Client: My target is a DUF3226 domain-containing protein from Klebsiella: MGDPLMEEKKLDEVVITKEKVIFVEGMDEVNFFYALLKKMEMGDGYQVIDYKGKSRMSDFISMMSKTESFNENAISVAVIRDADNNYDFVAEEIKDALKRIFNVINLEHGVMKSEKDINIGFYIMPGLK

My starting design is an 87-residue minibinder: HKESEEEKELKKIYKKAIKALEKLVEKYKENGDDEETQKKLFKLIKDIEKLLSEYPEEAKEFIKEFRQYSGQLFIIFFSGKRKKKKQ

Predicted complex (target, then binder):
């Protein structure tokens, strides 16, 4: 597990190793949620993953959902975004993406829904602007 | 240095809303996997966010605090008994 050449070949892209997967917009949010999980003493079993910006959200999560590691390990998945001054627009973008990727419909803010043995949900963080 | 009257009123409303949210959390814990209570919780979170976003200068510290608290709440519900029913 320490082959430097493998790390440089992009085979070091994110591999899903935990049951509870949280997709966030950027590294600040990754750090925020890991700190929160640590404070709550709930860090075990969670993986917080940066999808590298709102424009890549759908494609990145779609790609991840097709990997063997995701299908073997993930039991619960959440997408978390900031409100960005328009809660309803953000919620609709997430719901559209999750419908396309996981075939889940009628998602409601904060409420997990089960689809094909995986729990799917989204949450919109209060803004800092 | 002194809070404006608007800041004092906002603080009062915010604290009342947080207490309402805490009551919903207690209800959820007592009733277990109660989806209706969960919906009410996250609707109230949305309403609080909307309130705070309308007063960005007055609510700066409330927004920081609320972001922490509401994030913890989502983690609790994300990790709850709604994950799987397979055994």
């Amino acid at each position: 597990m320490g082959d430097p050449l493998m790390e440089e070949k992009k085979l070091d892209e994110v591999v899903i190793t935990k049951e509870k997967v949280i997709f966030v917009e950027g590294m600040d949010e990754v750090n925020f949620f890991y700190a929160l999980l640590k404070k709550m003493e709930m860090g075990d079993g969670y993986q917080v993953i940066d999808y590298k910006g709102k424009s890549r959200m759908s494609d990145f999560i779609s790609m991840m959902s097709k990997t063997e590691s995701f299908n073997e390990n993930a039991i619960s998945v959440a997408v978390i975004r900031d409100a960005d001054n328009n809660y309803d627009f953000v919620a609709e973008e997430i719901k559209d993406a999750l419908k396309r990727i996981f075939n889940v419909i009628n998602l409601e803010h904060g409420v997990m829904k089960s689809e094909k043995d995986i729990n799917i949900g989204f949450y919109i963080m209060p803004g800092l602007k | 240095h002194k809070e404006s009257e608007e800041e004092k009123e906002l603080k009062k409303i915010y604290k009342k809303a947080i207490k309402a949210l805490e009551k919903l959390v207690e209800k959820y814990k007592e009733n277990g996997d109660d989806e209706e209570t969960q919906k009410k919780l996250f609707k109230l979170i949305k309403d609080i966010e909307k309130l705070l976003s309308e007063y960005p200068e007055e609510a700066k510290e409330f927004i920081k605090e609320f972001r922490q608290y509401s994030g913890q709440l989502f983690i609790i519900f994300f990790s709850g008994k709604r994950k799987k029913k397979k055994q």

How does it sit?

Consultant: The structures and binding outcomes here are all computed, not measured. Binder helix 3 lays F74, I75 and F78 against a largely hydrophobic surface that includes target I22, F33, L37, I80 and Y123. On helix 2, F42 rests against target H109, G110 and Y123, while K39 and K46 form salt bridges with target E108 and D88. This is our working design until a round of binder mutations beats it.

Client: Does it bind better with K39Q, I76R and F77A?

Consultant: No, it is predicted to bind about the same, so the working design stays. Q39 replaces the salt bridge to target E108 with a hydrogen bond, R76 still lies against target M40, and position 77 remains peripheral.

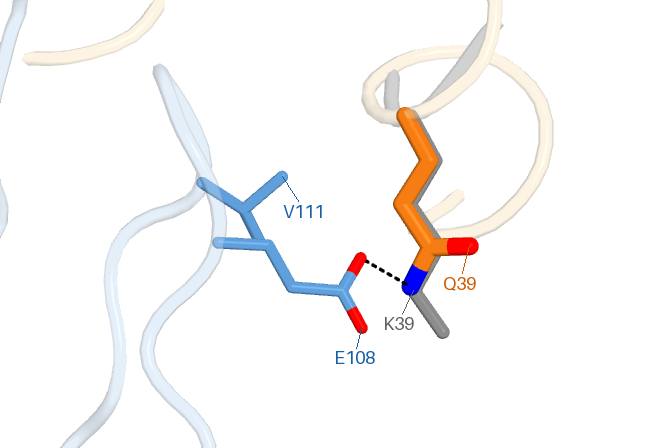
K39Q near target E108 and V111, with the old side chain gray, the new one orange and target residues blue. In every panel, a dashed line is a polar contact in that particular model; the text follows the consensus of the predictions, so the two can differ.

Client: What would you expect from E49H, R67K and K86N?

Consultant: Stronger predicted binding, so all three enter the working design. H49 keeps contact with target P126 and adds a hydrogen bond to the target G127 backbone, a plausible source of the gain. K67 stays against target F32 and M125 but gives up arginine's bonds to target D82 and P126. N86 has no lasting contact.

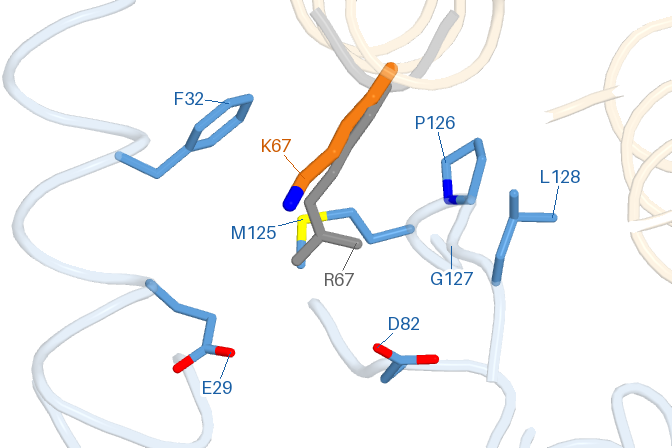
R67K with target F32, D82, M125 and P126.

Client: Suppose G71I, Q72E and R82H are introduced. What happens?

Consultant: Binding is predicted to weaken. Yet I71 reaches target F32, F33 and L36, E72 pairs with target K39, and H82 hydrogen-bonds to target N119. Position 71 does lose its backbone hydrogen bond to target Y123, but the contacts don't clearly explain the decline.

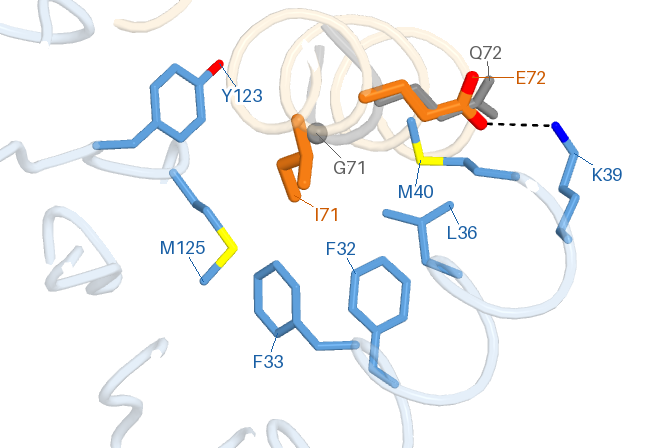
G71I and Q72E with target F33, L36, K39 and Y123.

Client: Against the working design, do A59K, F74T and S79L improve binding?

Consultant: No, modelled binding declines sharply, and the binder shifts. F74 spans target A78, I80, M112 and F122, all of which the small, polar threonine loses, probably leaving that hydrophobic patch underfilled. K59 also lets go of target L128, while L79 stays marginal.

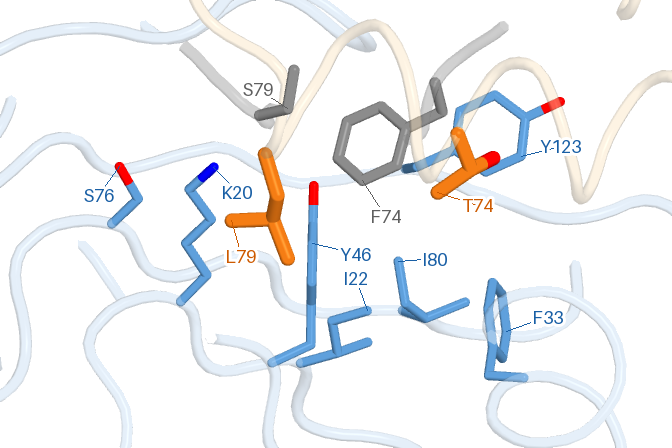
F74T and S79L with target F33, Y46, I80 and Y123.

Client: What's the effect of F42M, Q72F and F74M?

Consultant: Negative, by prediction. M42 loses the backbone hydrogen bond to target H109, and F72 loses target L36. M74 keeps target I80 and Y123 but not A78 or F122, suggesting that a flexible chain replaces the ring imperfectly.

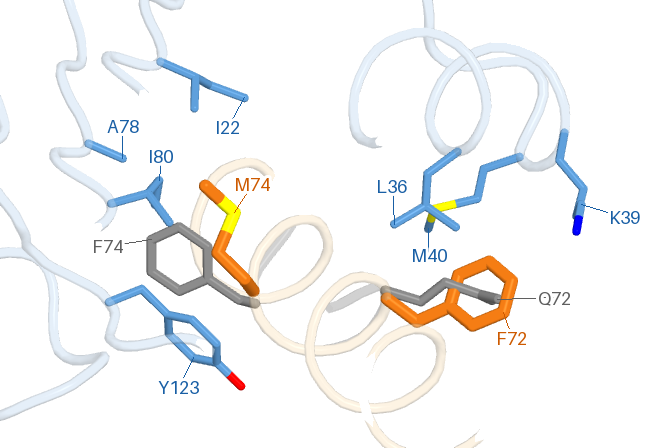
F74M and Q72F with target L36, M40, I80 and Y123.

Client: Is binding better with K39G, K67Y and Q72N?

Consultant: No, it is predicted to be far worse. Glycine has no side chain to offer target E108, and the shorter N72 only grazes target L36 and M40. Y67 adds contact with target P126, apparently without compensating.

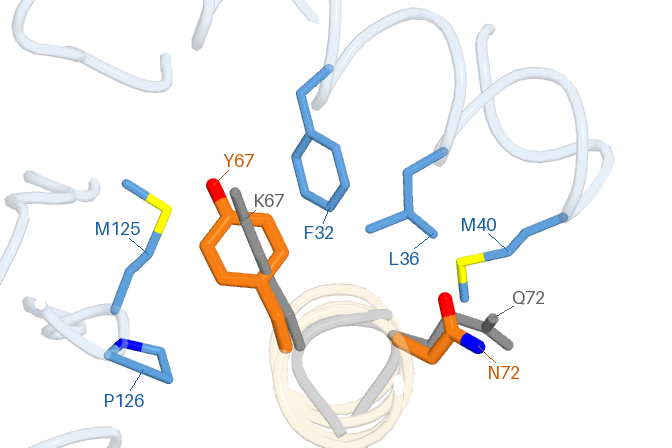
K67Y and Q72N with target F32, L36, M40 and P126.

Client: What should H49E, S70T and I76L do, if anything?

Consultant: Weaken predicted binding greatly. T70 and L76 keep their predecessors' contacts, but returning to glutamate at 49 removes the hydrogen bond to target G127. That supports a role for histidine, though binder F42 and G71 lose backbone hydrogen bonds too.

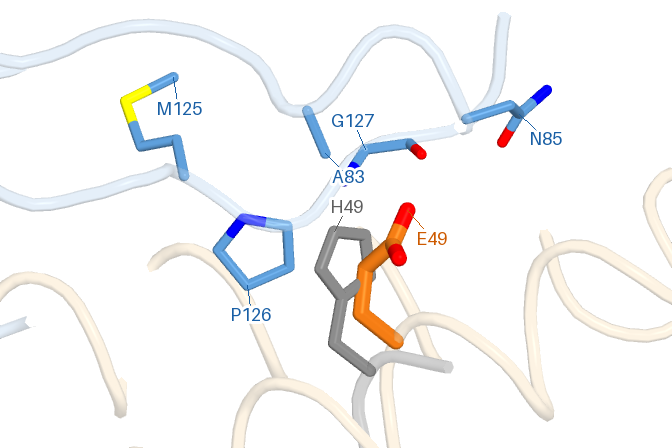
H49E with target P126 and G127.

Client: What if F42L, F78M and R82S go in?

Consultant: Binding is expected to fall steeply. L42 holds only target G110, losing H109 and Y123, and nearby binder E35 and K39 lose contacts as well. M78 covers much the same surface as phenylalanine, and position 82 contributes little beforehand, so I suspect the helix 2 change.

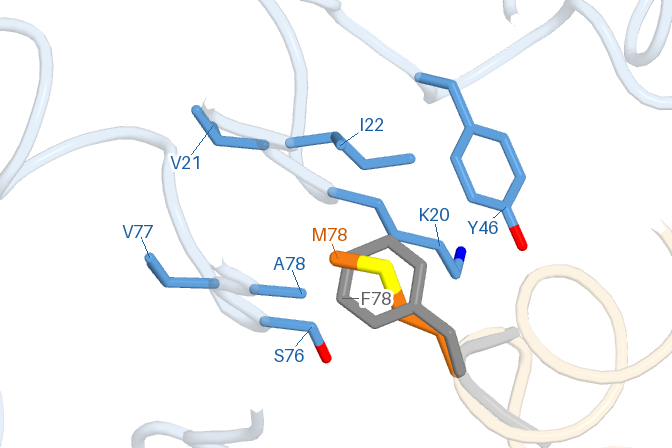
F78M with target K20, I22, Y46 and V77.

Client: Does a version with Q38L, K67F and S70W improve on the working design?

Consultant: No, computed binding is much weaker. W70 leans on target Y123 without serine's hydrogen bond, and binder G71 loses its own bond to that tyrosine, perhaps through crowding. F67 gains target L128, while L38 loses an already faint contact.

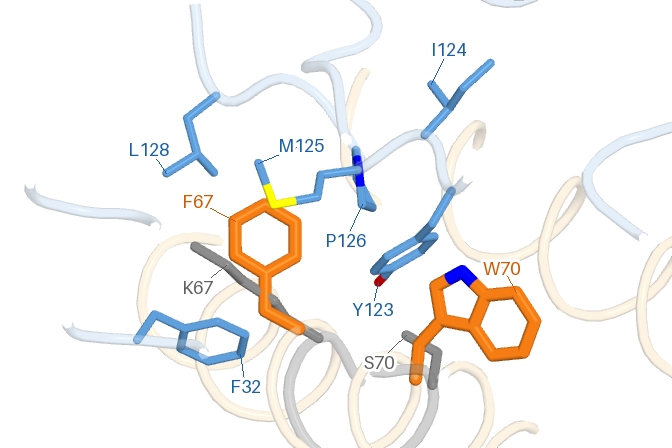
K67F and S70W with target F32, Y123, M125 and L128.

Client: What's the verdict on F42S, F66W and K67M?

Consultant: Negative, as modelled. S42 hydrogen-bonds to the target H109 backbone but lacks the ring that covers target G110 and Y123. M67 leaves target F32 and M125 for P126, and the larger W66 finds no new partner.

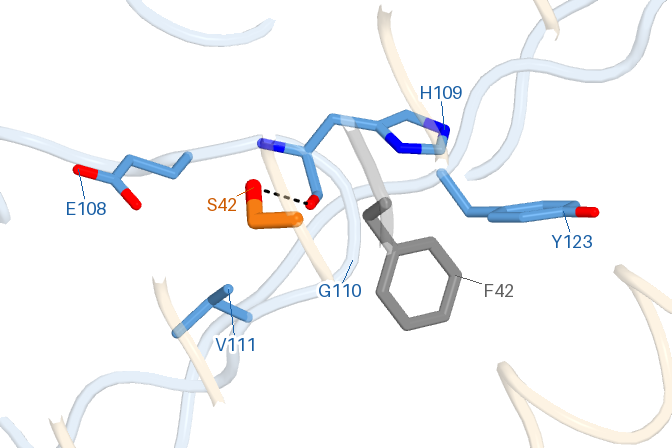
F42S with target H109, G110 and Y123.

Client: Does it bind better with K39S, K60D and I63T?

Consultant: No, the prediction is worse. S39 loses target E108, and T63 only brushes the target P126 to L128 loop that isoleucine rests on. Either shortened side chain could be responsible, while D60 remains at the fringe.

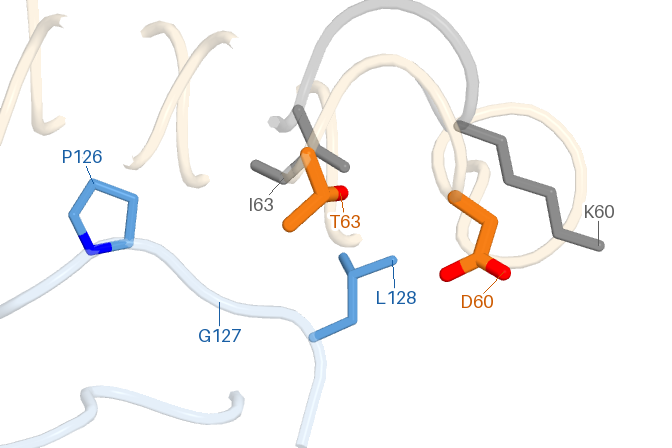
I63T and K60D with target P126, G127 and L128.

Client: What do you expect of K46L, K67V and F78T?

Consultant: Weaker predicted binding. Uncharged L46 cannot keep the salt bridge to target D88. T78 trades broad packing, including target I22 and V77, for hydrogen bonds to target Y46 and S76, seemingly a poor exchange. V67 keeps lysine's partners and adds target P126.

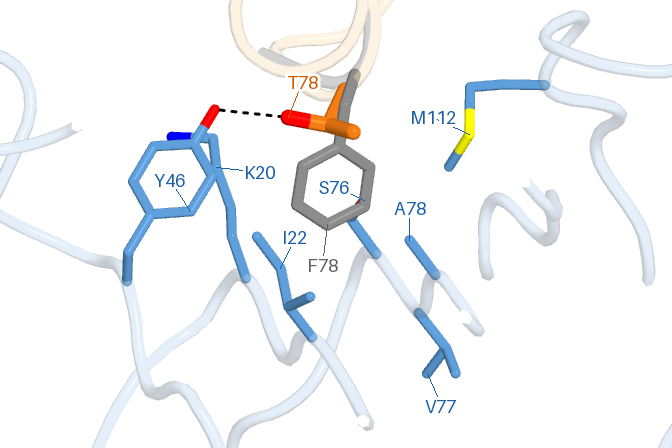
F78T with target I22, Y46, S76 and V77.

Client: Suppose the binder takes S70A, G71T and G80A. What then?

Consultant: Binding is predicted to improve, and all three join the working design. T71 keeps glycine's backbone hydrogen bond to target Y123, adds one from its side chain, and nestles against target F33 and L36. Threonine's hydroxyl and methyl may suit this mixed surface, although its effect isn't isolated. A70 gives up serine's bond to that tyrosine, and A80 stays clear of the target.

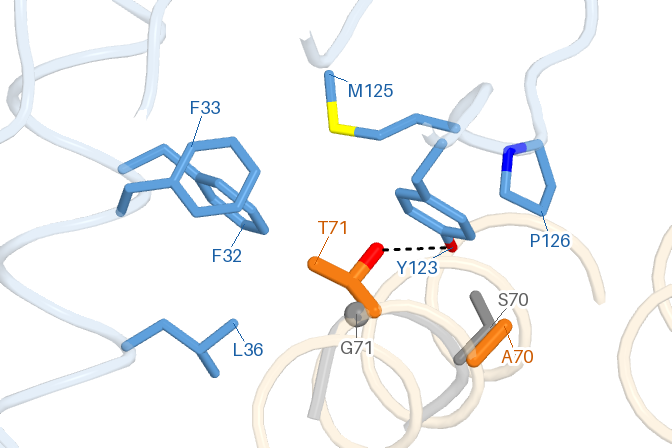
G71T and S70A with target F33, L36 and Y123.

Client: Compared with this working design, do I63T, Q72F and S79W improve binding?

Consultant: No, predicted binding drops drastically. No reliable bound arrangement emerges, so the new contacts are unknown. Beforehand, I63 lies along the target P126 to L128 loop, Q72 meets target L36 and M40, and S79 skims the surface.

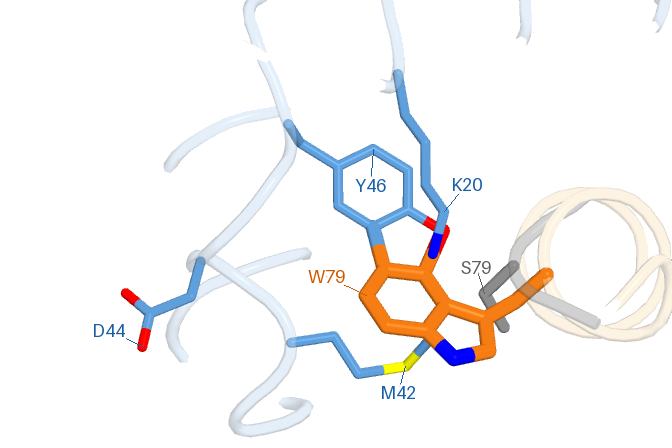
S79W with target K20, M42 and Y46.

Client: Briefly, what's the effect of L52N, F66R and F74L?

Consultant: Strongly negative in the prediction, with the binder's placement too uncertain to read. Removing the rings that cover target P126 (binder F66) and target I80 and F122 (binder F74) is a plausible cause. L52 has only a glancing contact to lose.

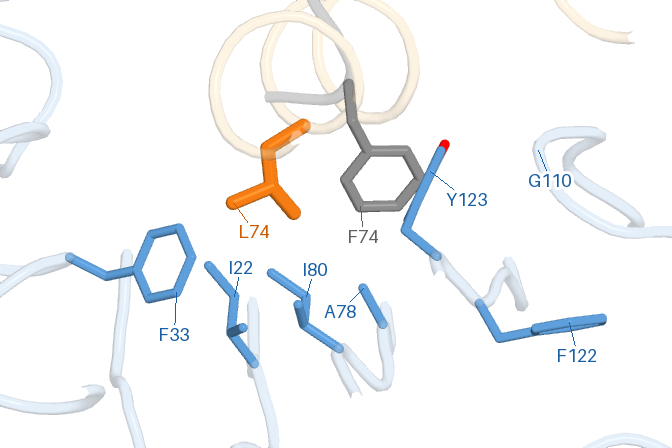
F74L with target A78, I80, F122 and Y123.

Client: Is binding better with K39I, Q72K and K81F?

Consultant: No, it is modelled as about equal, so the working design stands. I39 touches target E108 without a salt bridge, K72 preserves contact with target L36 and M40, and F81 adds target K113. The charge at binder position 39 therefore looks dispensable.

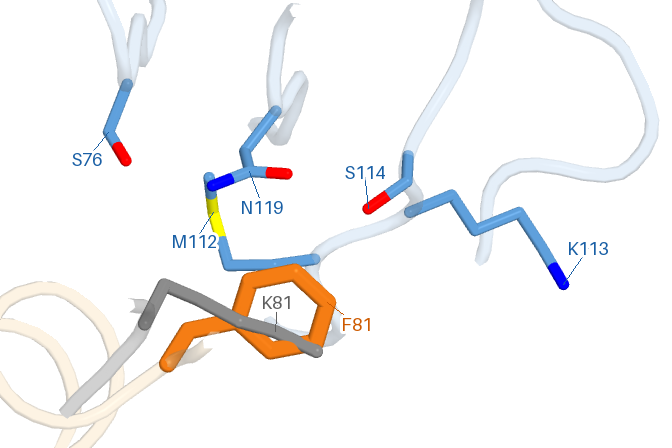
K81F with target M112, K113 and N119.

Client: What would L52I, K67I and Q72L do?

Consultant: Weaken predicted binding severely, leaving no dependable placement. In the working design, L52 and K67 only graze the target, while Q72 lies against target L36 and M40. Those contacts don't explain so large a drop.

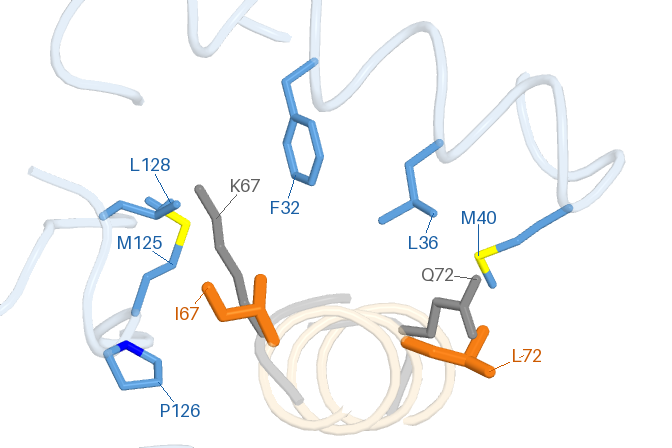
K67I and Q72L with target F32, L36, M40 and M125.

Client: Which design comes out best overall?

Consultant: The one carrying E49H, R67K, S70A, G71T, G80A and K86N, which has a confidently modelled interface and better predicted binding than the start: HKESEEEKELKKIYKKAIKALEKLVEKYKENGDDEETQKKLFKLIKDIHKLLSEYPEEAKEFIKEFKQYATQLFIIFFSAKRKKKNQ

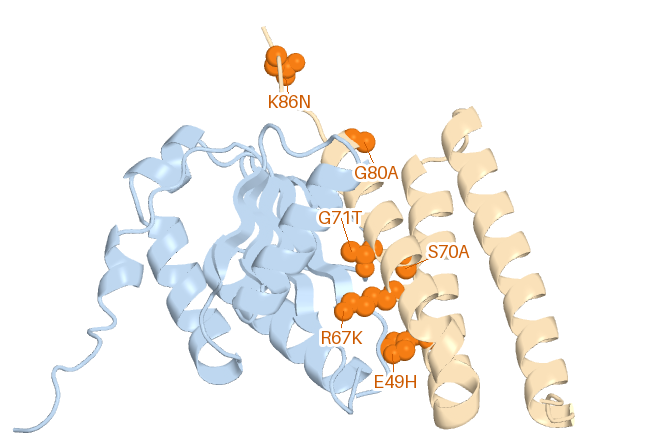
The final complex, with the target pale blue, the binder pale orange and side chains that differ from the start as orange spheres.

Client: So what does this target want from a binder?

Consultant: The mutations come in groups, so each lesson is an inference. The predictions favor phenylalanine at binder 74 and 78, alongside the unvaried I75, over the target's hydrophobic surface, and at 42 against target H109 and Y123. They favor a small hydrogen-bonding threonine at 71, with a small neighbor at 70. Along the target P126 to L128 loop, they favor binder H49, I63 and F66. At the edges, they favor keeping binder K46 paired with target D88, a side chain at 39 that reaches target E108, and long, polar glutamine or lysine at 72.

They argue against shrinking the interface phenylalanines or I63, and against aromatic or aliphatic replacements at binder 67 and 72. Every round containing one of those changes has weaker predicted binding, even when new contacts appear.